# Shaping a nanobody against a GIY-YIG nuclease family protein

How do you cover a surface where aromatic rings and methionines lie beside both acidic and basic side chains? Burying greasy groups generally pays, while burying a charge without a partner is costly. A nanobody faces that problem at this site on a bacterial GIY-YIG nuclease family protein.

Target sequence: MKITWKRCFTYKDACDYTGVIYLHEWDEKPFYWGKAHNSFFGGHQRKHNTNKMSGRYNSGYSHWIEGCLRHGASLYIGELDTEALNSINEVENYLMSTYASEMNKKKSIFKELNLLHEGEIPKSIIRYIN

Starting nanobody: QVQLVETGGGSVQAGDSLTLSCAASERISNILVLGWYRQVPGKEREPVAALFVKYGITNYADSVEGRFTISRDNAKNTMYLRMSSLKPEDTAVYYCAALGLSSSNSLKLYWGQGTQVTVSS

All structures here are computed, so read every effect on binding as a prediction, not a measurement. Numbering runs sequentially along each chain and follows no antibody scheme. Each mutant is made from, and compared with, the best design so far, called the working design.

1. Q: Is the Y55R mutant predicted to gain or lose affinity? A: It gains, and becomes the working design. In CDR2, Y55 rests against target W26. Arginine keeps that contact, reaches target F31 and forms salt bridges with target D27 and E102, although binder K54 gives up its own bridge to E102. A long, positive side chain probably suits these rings flanked by acids.

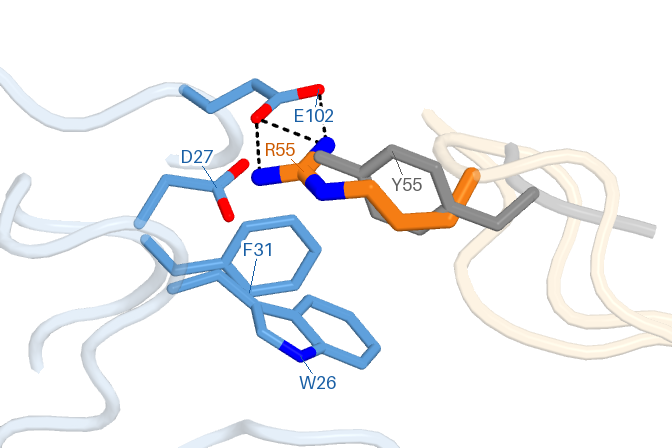
Y55R near target W26, D27, F31 and E102, with the old side chain gray, the new one orange and target residues blue. Each close-up shows one of several predicted models, with close polar atoms joined by dashes; the description keeps to bonds found in a majority of the models.

2. Q: Gain, loss or no change from A97Y with S106L? A: A predicted loss, so both CDR3 swaps are dropped. Unlike alanine, Y97 meets target G60 and hydrogen-bonds to H63, while L106 loses serine's faint contact with target Y32. Binder N105 and L107 lose backbone hydrogen bonds to target N104 and Y32, which may outweigh the new contacts.

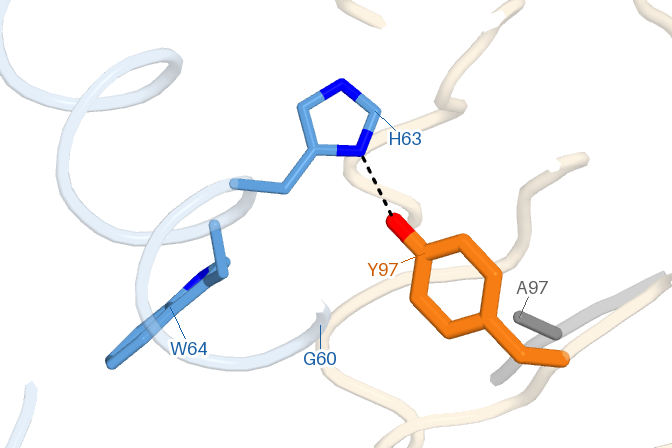
A97Y beside target G60, H63 and W64.

3. Q: If the binder carried N105R and L109F, would its modelled binding strengthen? A: No, it weakens greatly, and neither CDR3 swap is kept. N105 hydrogen-bonds with target N104 and K105, whereas arginine only grazes K105. Binder L107 also loses its backbone bond to target Y32. F109 touches target G60 as leucine does, so the missing hydrogen bonds are the likelier cause.

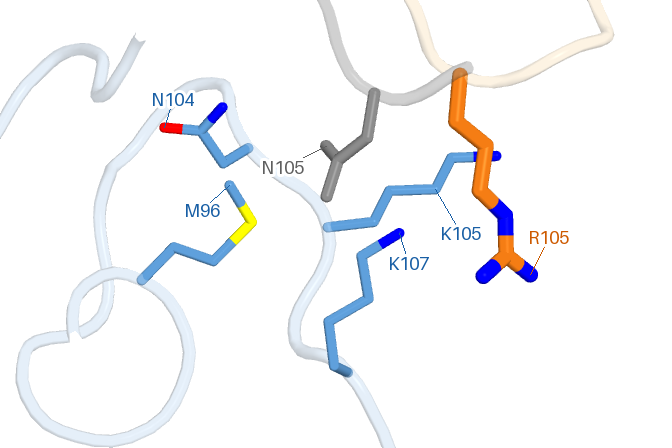
N105R with target M96, N104, K105 and K107.

4. Q: Does the mutant with N59T and S106R gain or lose predicted affinity? A: It gains, and both swaps carry forward. In CDR2, position 59 stays at the fringe of target H71. In CDR3, S106 hardly reaches target Y32, but arginine lies against target R56 and forms a salt bridge with E92. That pairing plausibly outweighs repulsion from target K35 and R56, though neither swap is tested alone.

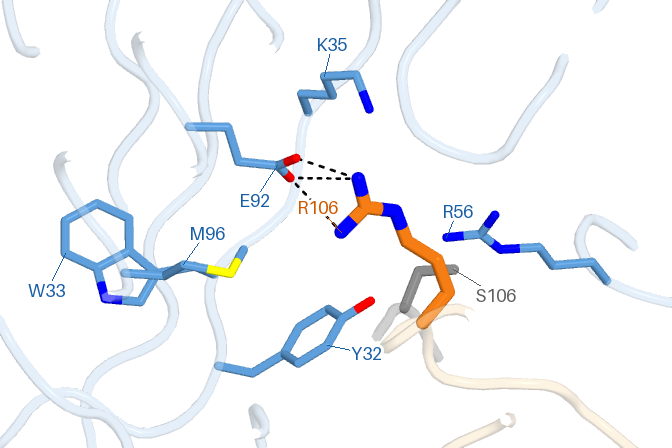
S106R among target Y32, K35, R56 and E92.

5. Q: Gain, loss or no change from V33L, K54R and L101I? A: A predicted gain, and all three join the working design. In CDR1, L33 settles against target W64, which valine only brushes. In CDR2, R54 keeps lysine's contacts with target F31 and M103 and adds a salt bridge to E102. In CDR3, position 101 moves from target N104 and K105 to Y32 and M103. Closer nonpolar fit and charge pairing may both contribute.

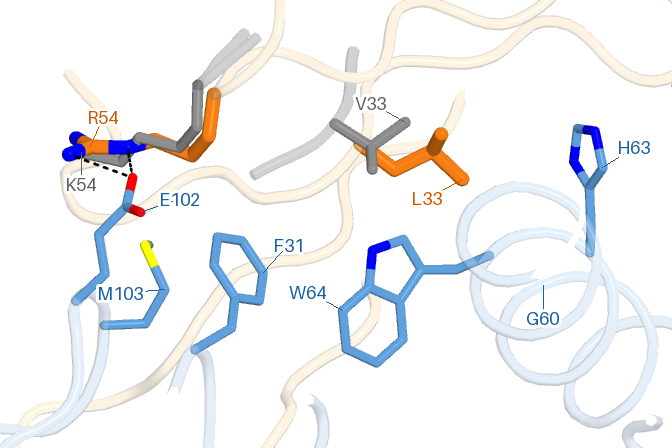
K54R and V33L with target F31, W64, E102 and M103.

6. Q: Would L32K and L109Y make the computed binding stronger? A: No, much weaker, and both are discarded. In CDR1, L32 nestles among target F31, W64 and M103, but lysine retains only M103. Y109 keeps leucine's contacts with target G60 and Y61 and adds a hydrogen bond to the G60 backbone. The whole binder shifts, perhaps because a charge at position 32 sits poorly in such a greasy spot.

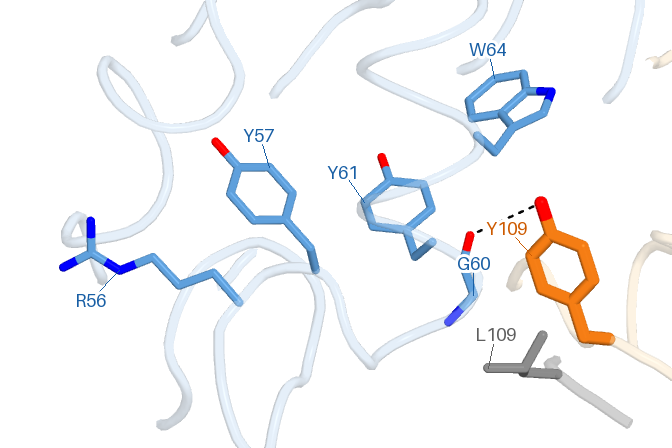
L109Y near target G60, Y61 and W64.

7. Q: Is the mutant with F52L and R54N expected to gain or lose affinity? A: It loses, so the working design stands. In CDR2, F52 spans target W64, G67 and C68, and leucine falls short of C68. N54 still touches target F31 and M103 but has no bridge to E102, and binder R55 loses its bridge to target D27. Both shorter reach and lost charge could matter.

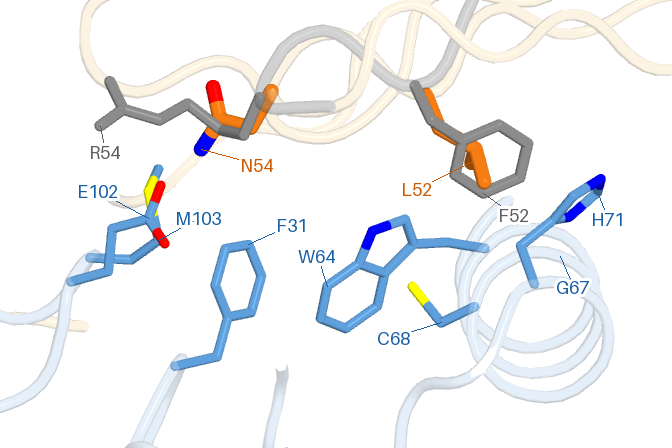
F52L and R54N with target F31, W64, C68 and E102.

8. Q: Gain, loss or no change from L109S? A: Essentially no predicted change, and leucine stays. L109 lies against target G60 and Y61, while serine makes no lasting contact. Binder L33 picks up target H63. Either that compensates, or leucine's contacts here contribute little.

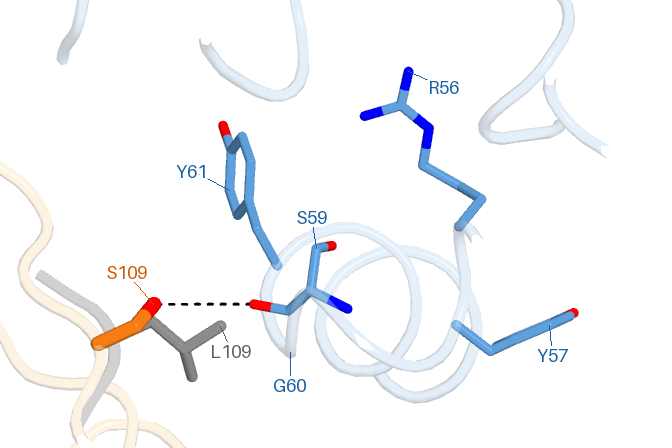
L109S beside target S59, G60 and Y61.

9. Q: If the binder carried L32Y, F52Y and R54Y, would its predicted binding strengthen? A: No, it weakens sharply, and none is kept. Binder positions 32 and 52 both lose target W64. Y54 reaches target W26 but cannot form arginine's salt bridge to E102, and binder R55 loses its E102 bridge too. The damage may come from giving up nonpolar fit and charge pairing together.

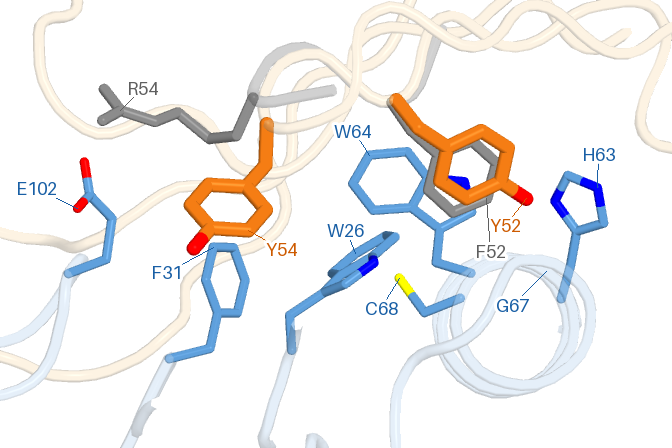
F52Y and R54Y among target W26, F31, W64 and E102.

10. Q: Does the mutant with I57Y and N105E gain or lose modelled affinity? A: It loses, and is set aside. In CDR2, binder Y57 keeps isoleucine's contact with target H71 and adds W26. E105 forms a salt bridge with target K107 but gives up asparagine's hydrogen bonds to target Y32 and K105, along with contacts to M96 and N104. The new bridge seems a poor exchange for that network.

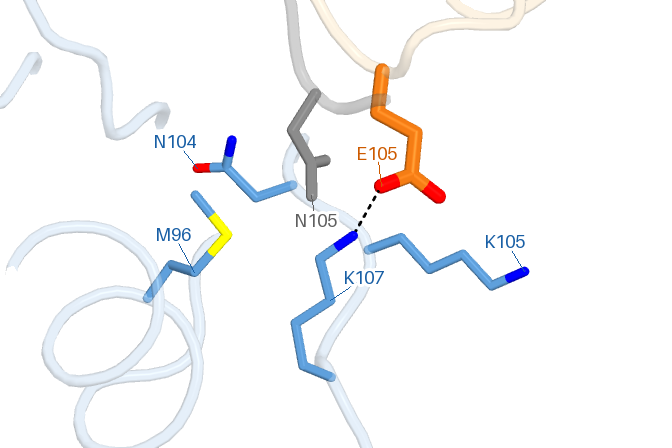
N105E with target M96, N104, K105 and K107.

11. Q: Gain, loss or no change from L33V, L99I and K108E? A: A predicted loss, so none carries forward. V33 still meets target W64. In CDR3, I99 keeps leucine's contact with W64 but loses target Y61, and E108 lacks lysine's glancing contact with that same ring. Poorer coverage of Y61 is one possible cause.

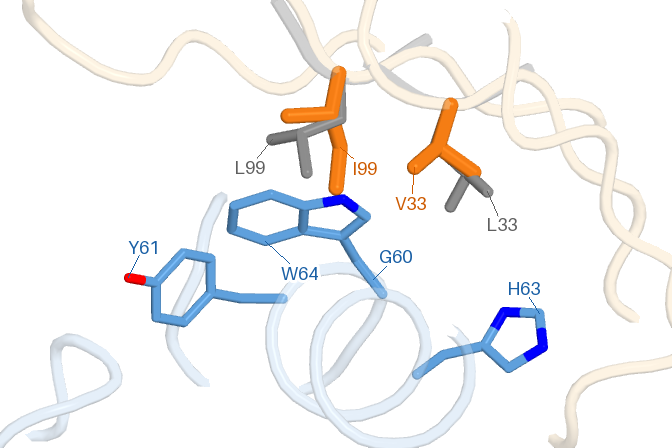
L99I and L33V near target Y61, H63 and W64.

12. Q: Would A50G, R54Y and I101L strengthen the computed binding? A: No, it becomes far weaker, and the working design stays. Position 50 in CDR2 still skims target H63, and position 101 still meets target Y32 and M103. Y54 trades the salt bridge with target E102 for a hydrogen bond. Binder R55 also loses its E102 bridge, and both it and binder L32 leave target F31, suggesting disruption around position 54.

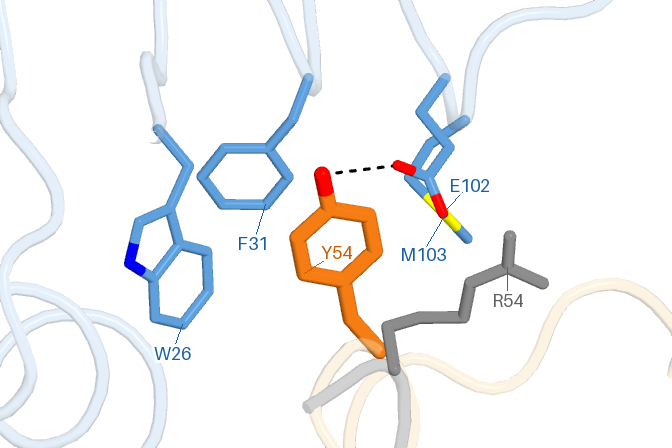
R54Y with target W26, F31, E102 and M103.

13. Q: Is the mutant with N30F, A50V and L109R predicted to gain or lose affinity? A: It loses heavily, and is dropped. F30 in CDR1 firms up a marginal contact with target K105, as V50 does with target H63. R109 only skirts target S59 and G60, where leucine covers G60 and Y61. The contacts do not explain so large a loss, since serine at 109 sheds those same partners harmlessly.

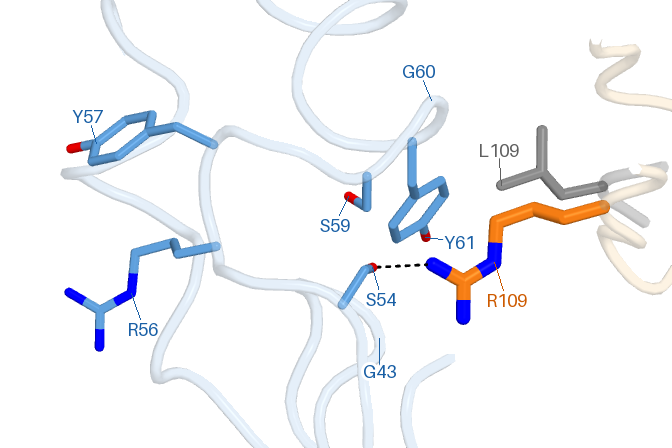
L109R near target R56, S59, G60 and Y61.

14. Q: Gain, loss or no change from R54W? A: A predicted loss, so arginine remains. Tryptophan spreads over target W26, F31, W64 and C68 but abandons arginine's partners E102 and M103. Binder R55 loses target F31 and its E102 bridge, and binder F52 loses target C68. This lone swap suggests that aromatic bulk here disturbs its neighbours and cannot replace charge pairing.

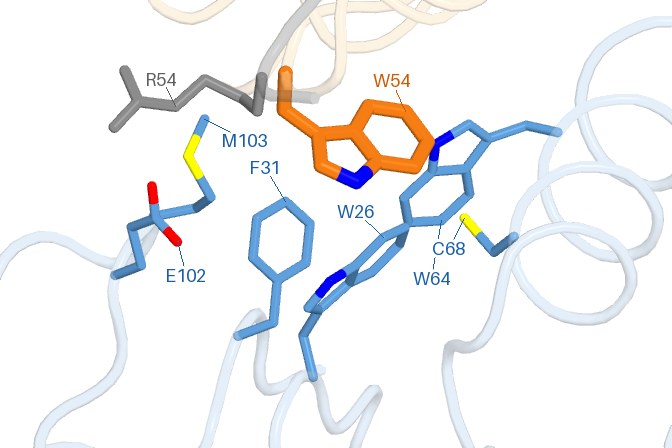
R54W among target W26, F31, W64, C68 and E102.

15. Q: If the binder carried L33Y and L99Y, would its modelled binding strengthen? A: No, it stays about the same, and the leucines remain. Both tyrosines preserve contact with target W64. Y33 adds a hydrogen bond to target H63, and Y99 bonds to the backbone of target G60 and Y61. However, binder framework residue Y37 loses its hold on H63, so gains and losses may cancel.

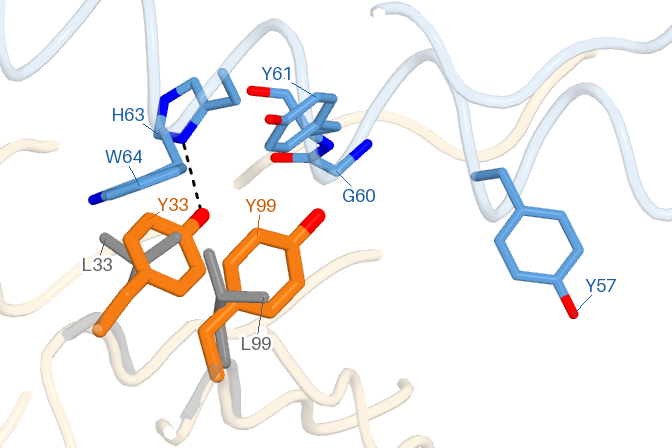
L99Y and L33Y with target G60, Y61, H63 and W64.

16. Q: Does the mutant with L32I, F52Y and L109F gain or lose predicted affinity? A: Neither; it is about level, and the working design is retained. I32 keeps target F31, W64 and M103. Y52 keeps target W64, G67 and C68 and adds W26, while F109 keeps target G60 and Y61. These swaps are probably tolerated because the existing contacts survive.

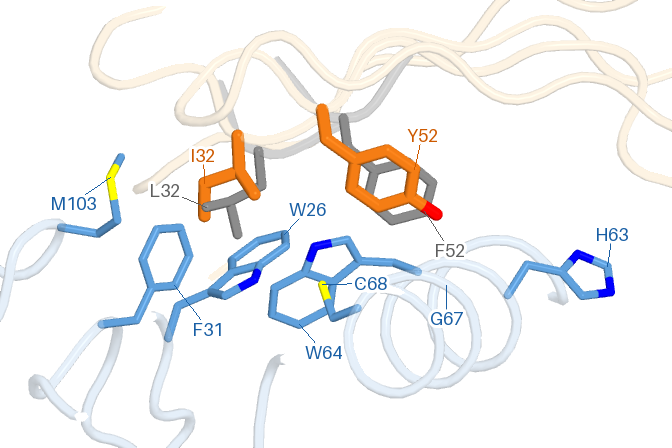
F52Y and L32I with target W26, F31, W64 and M103.

17. Q: Gain, loss or no change from N30R? A: No appreciable predicted change, so asparagine stays. N30 lies just within reach of target M103 and K105. Arginine leans on M103 and hydrogen-bonds to its backbone, a benefit perhaps offset by the cost of ordering a flexible side chain.

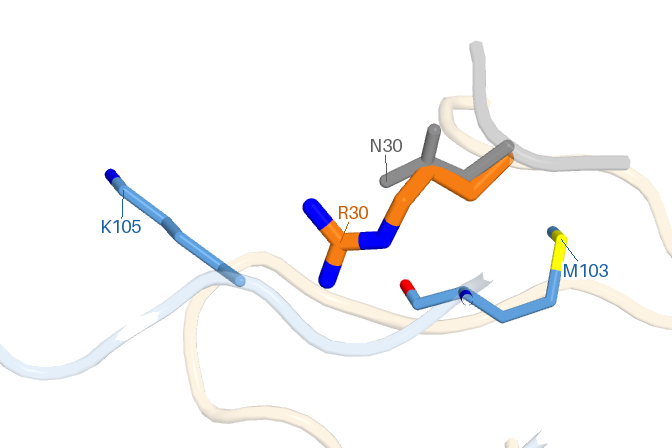
N30R beside target M103 and K105.

The best design overall is mutant 5, which carries V33L, K54R, Y55R, N59T, L101I and S106R. It is predicted to bind far better than the starting nanobody, and its interface is modelled with confidence.

Final sequence: QVQLVETGGGSVQAGDSLTLSCAASERISNILLLGWYRQVPGKEREPVAALFVRRGITTYADSVEGRFTISRDNAKNTMYLRMSSLKPEDTAVYYCAALGISSSNRLKLYWGQGTQVTVSS

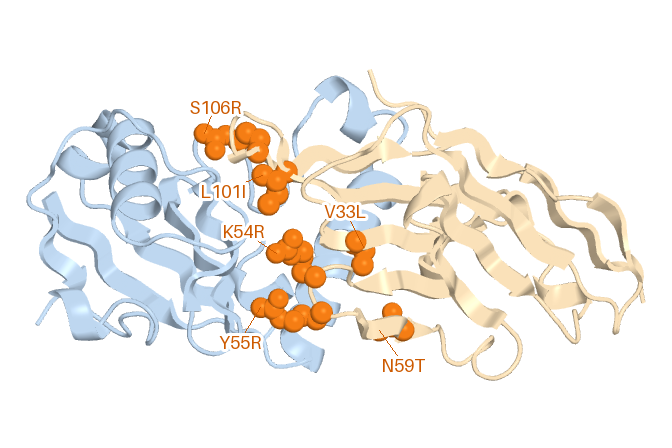
The final complex, with the target pale blue, the binder pale orange and side chains that differ from the start as orange spheres.

What does this target want from a binder? The predictions favor a nonpolar core around target W64, supplied by binder L32, L33, F52, L99 and L107. Around it, they favor arginines at binder positions 54 and 55, facing target E102 and D27, and probably at 106, facing target E92. Of these gains, only that at 55 is shown in isolation. They also favor asparagine at binder 105, within a CDR3 stretch that hydrogen-bonds to target Y32 and K105.

There is some latitude in the binder: serine at 109, arginine at 30 and the paired tyrosines at 33 and 99 leave predicted affinity about level. The predictions argue against aromatic or short neutral residues at 54 and, on evidence from combined swaps, against lysine at 32, charged replacements at 105 and changes that uncover target W64. Extra contacts are not favored when they come at the expense of the existing salt bridges or backbone hydrogen bonds.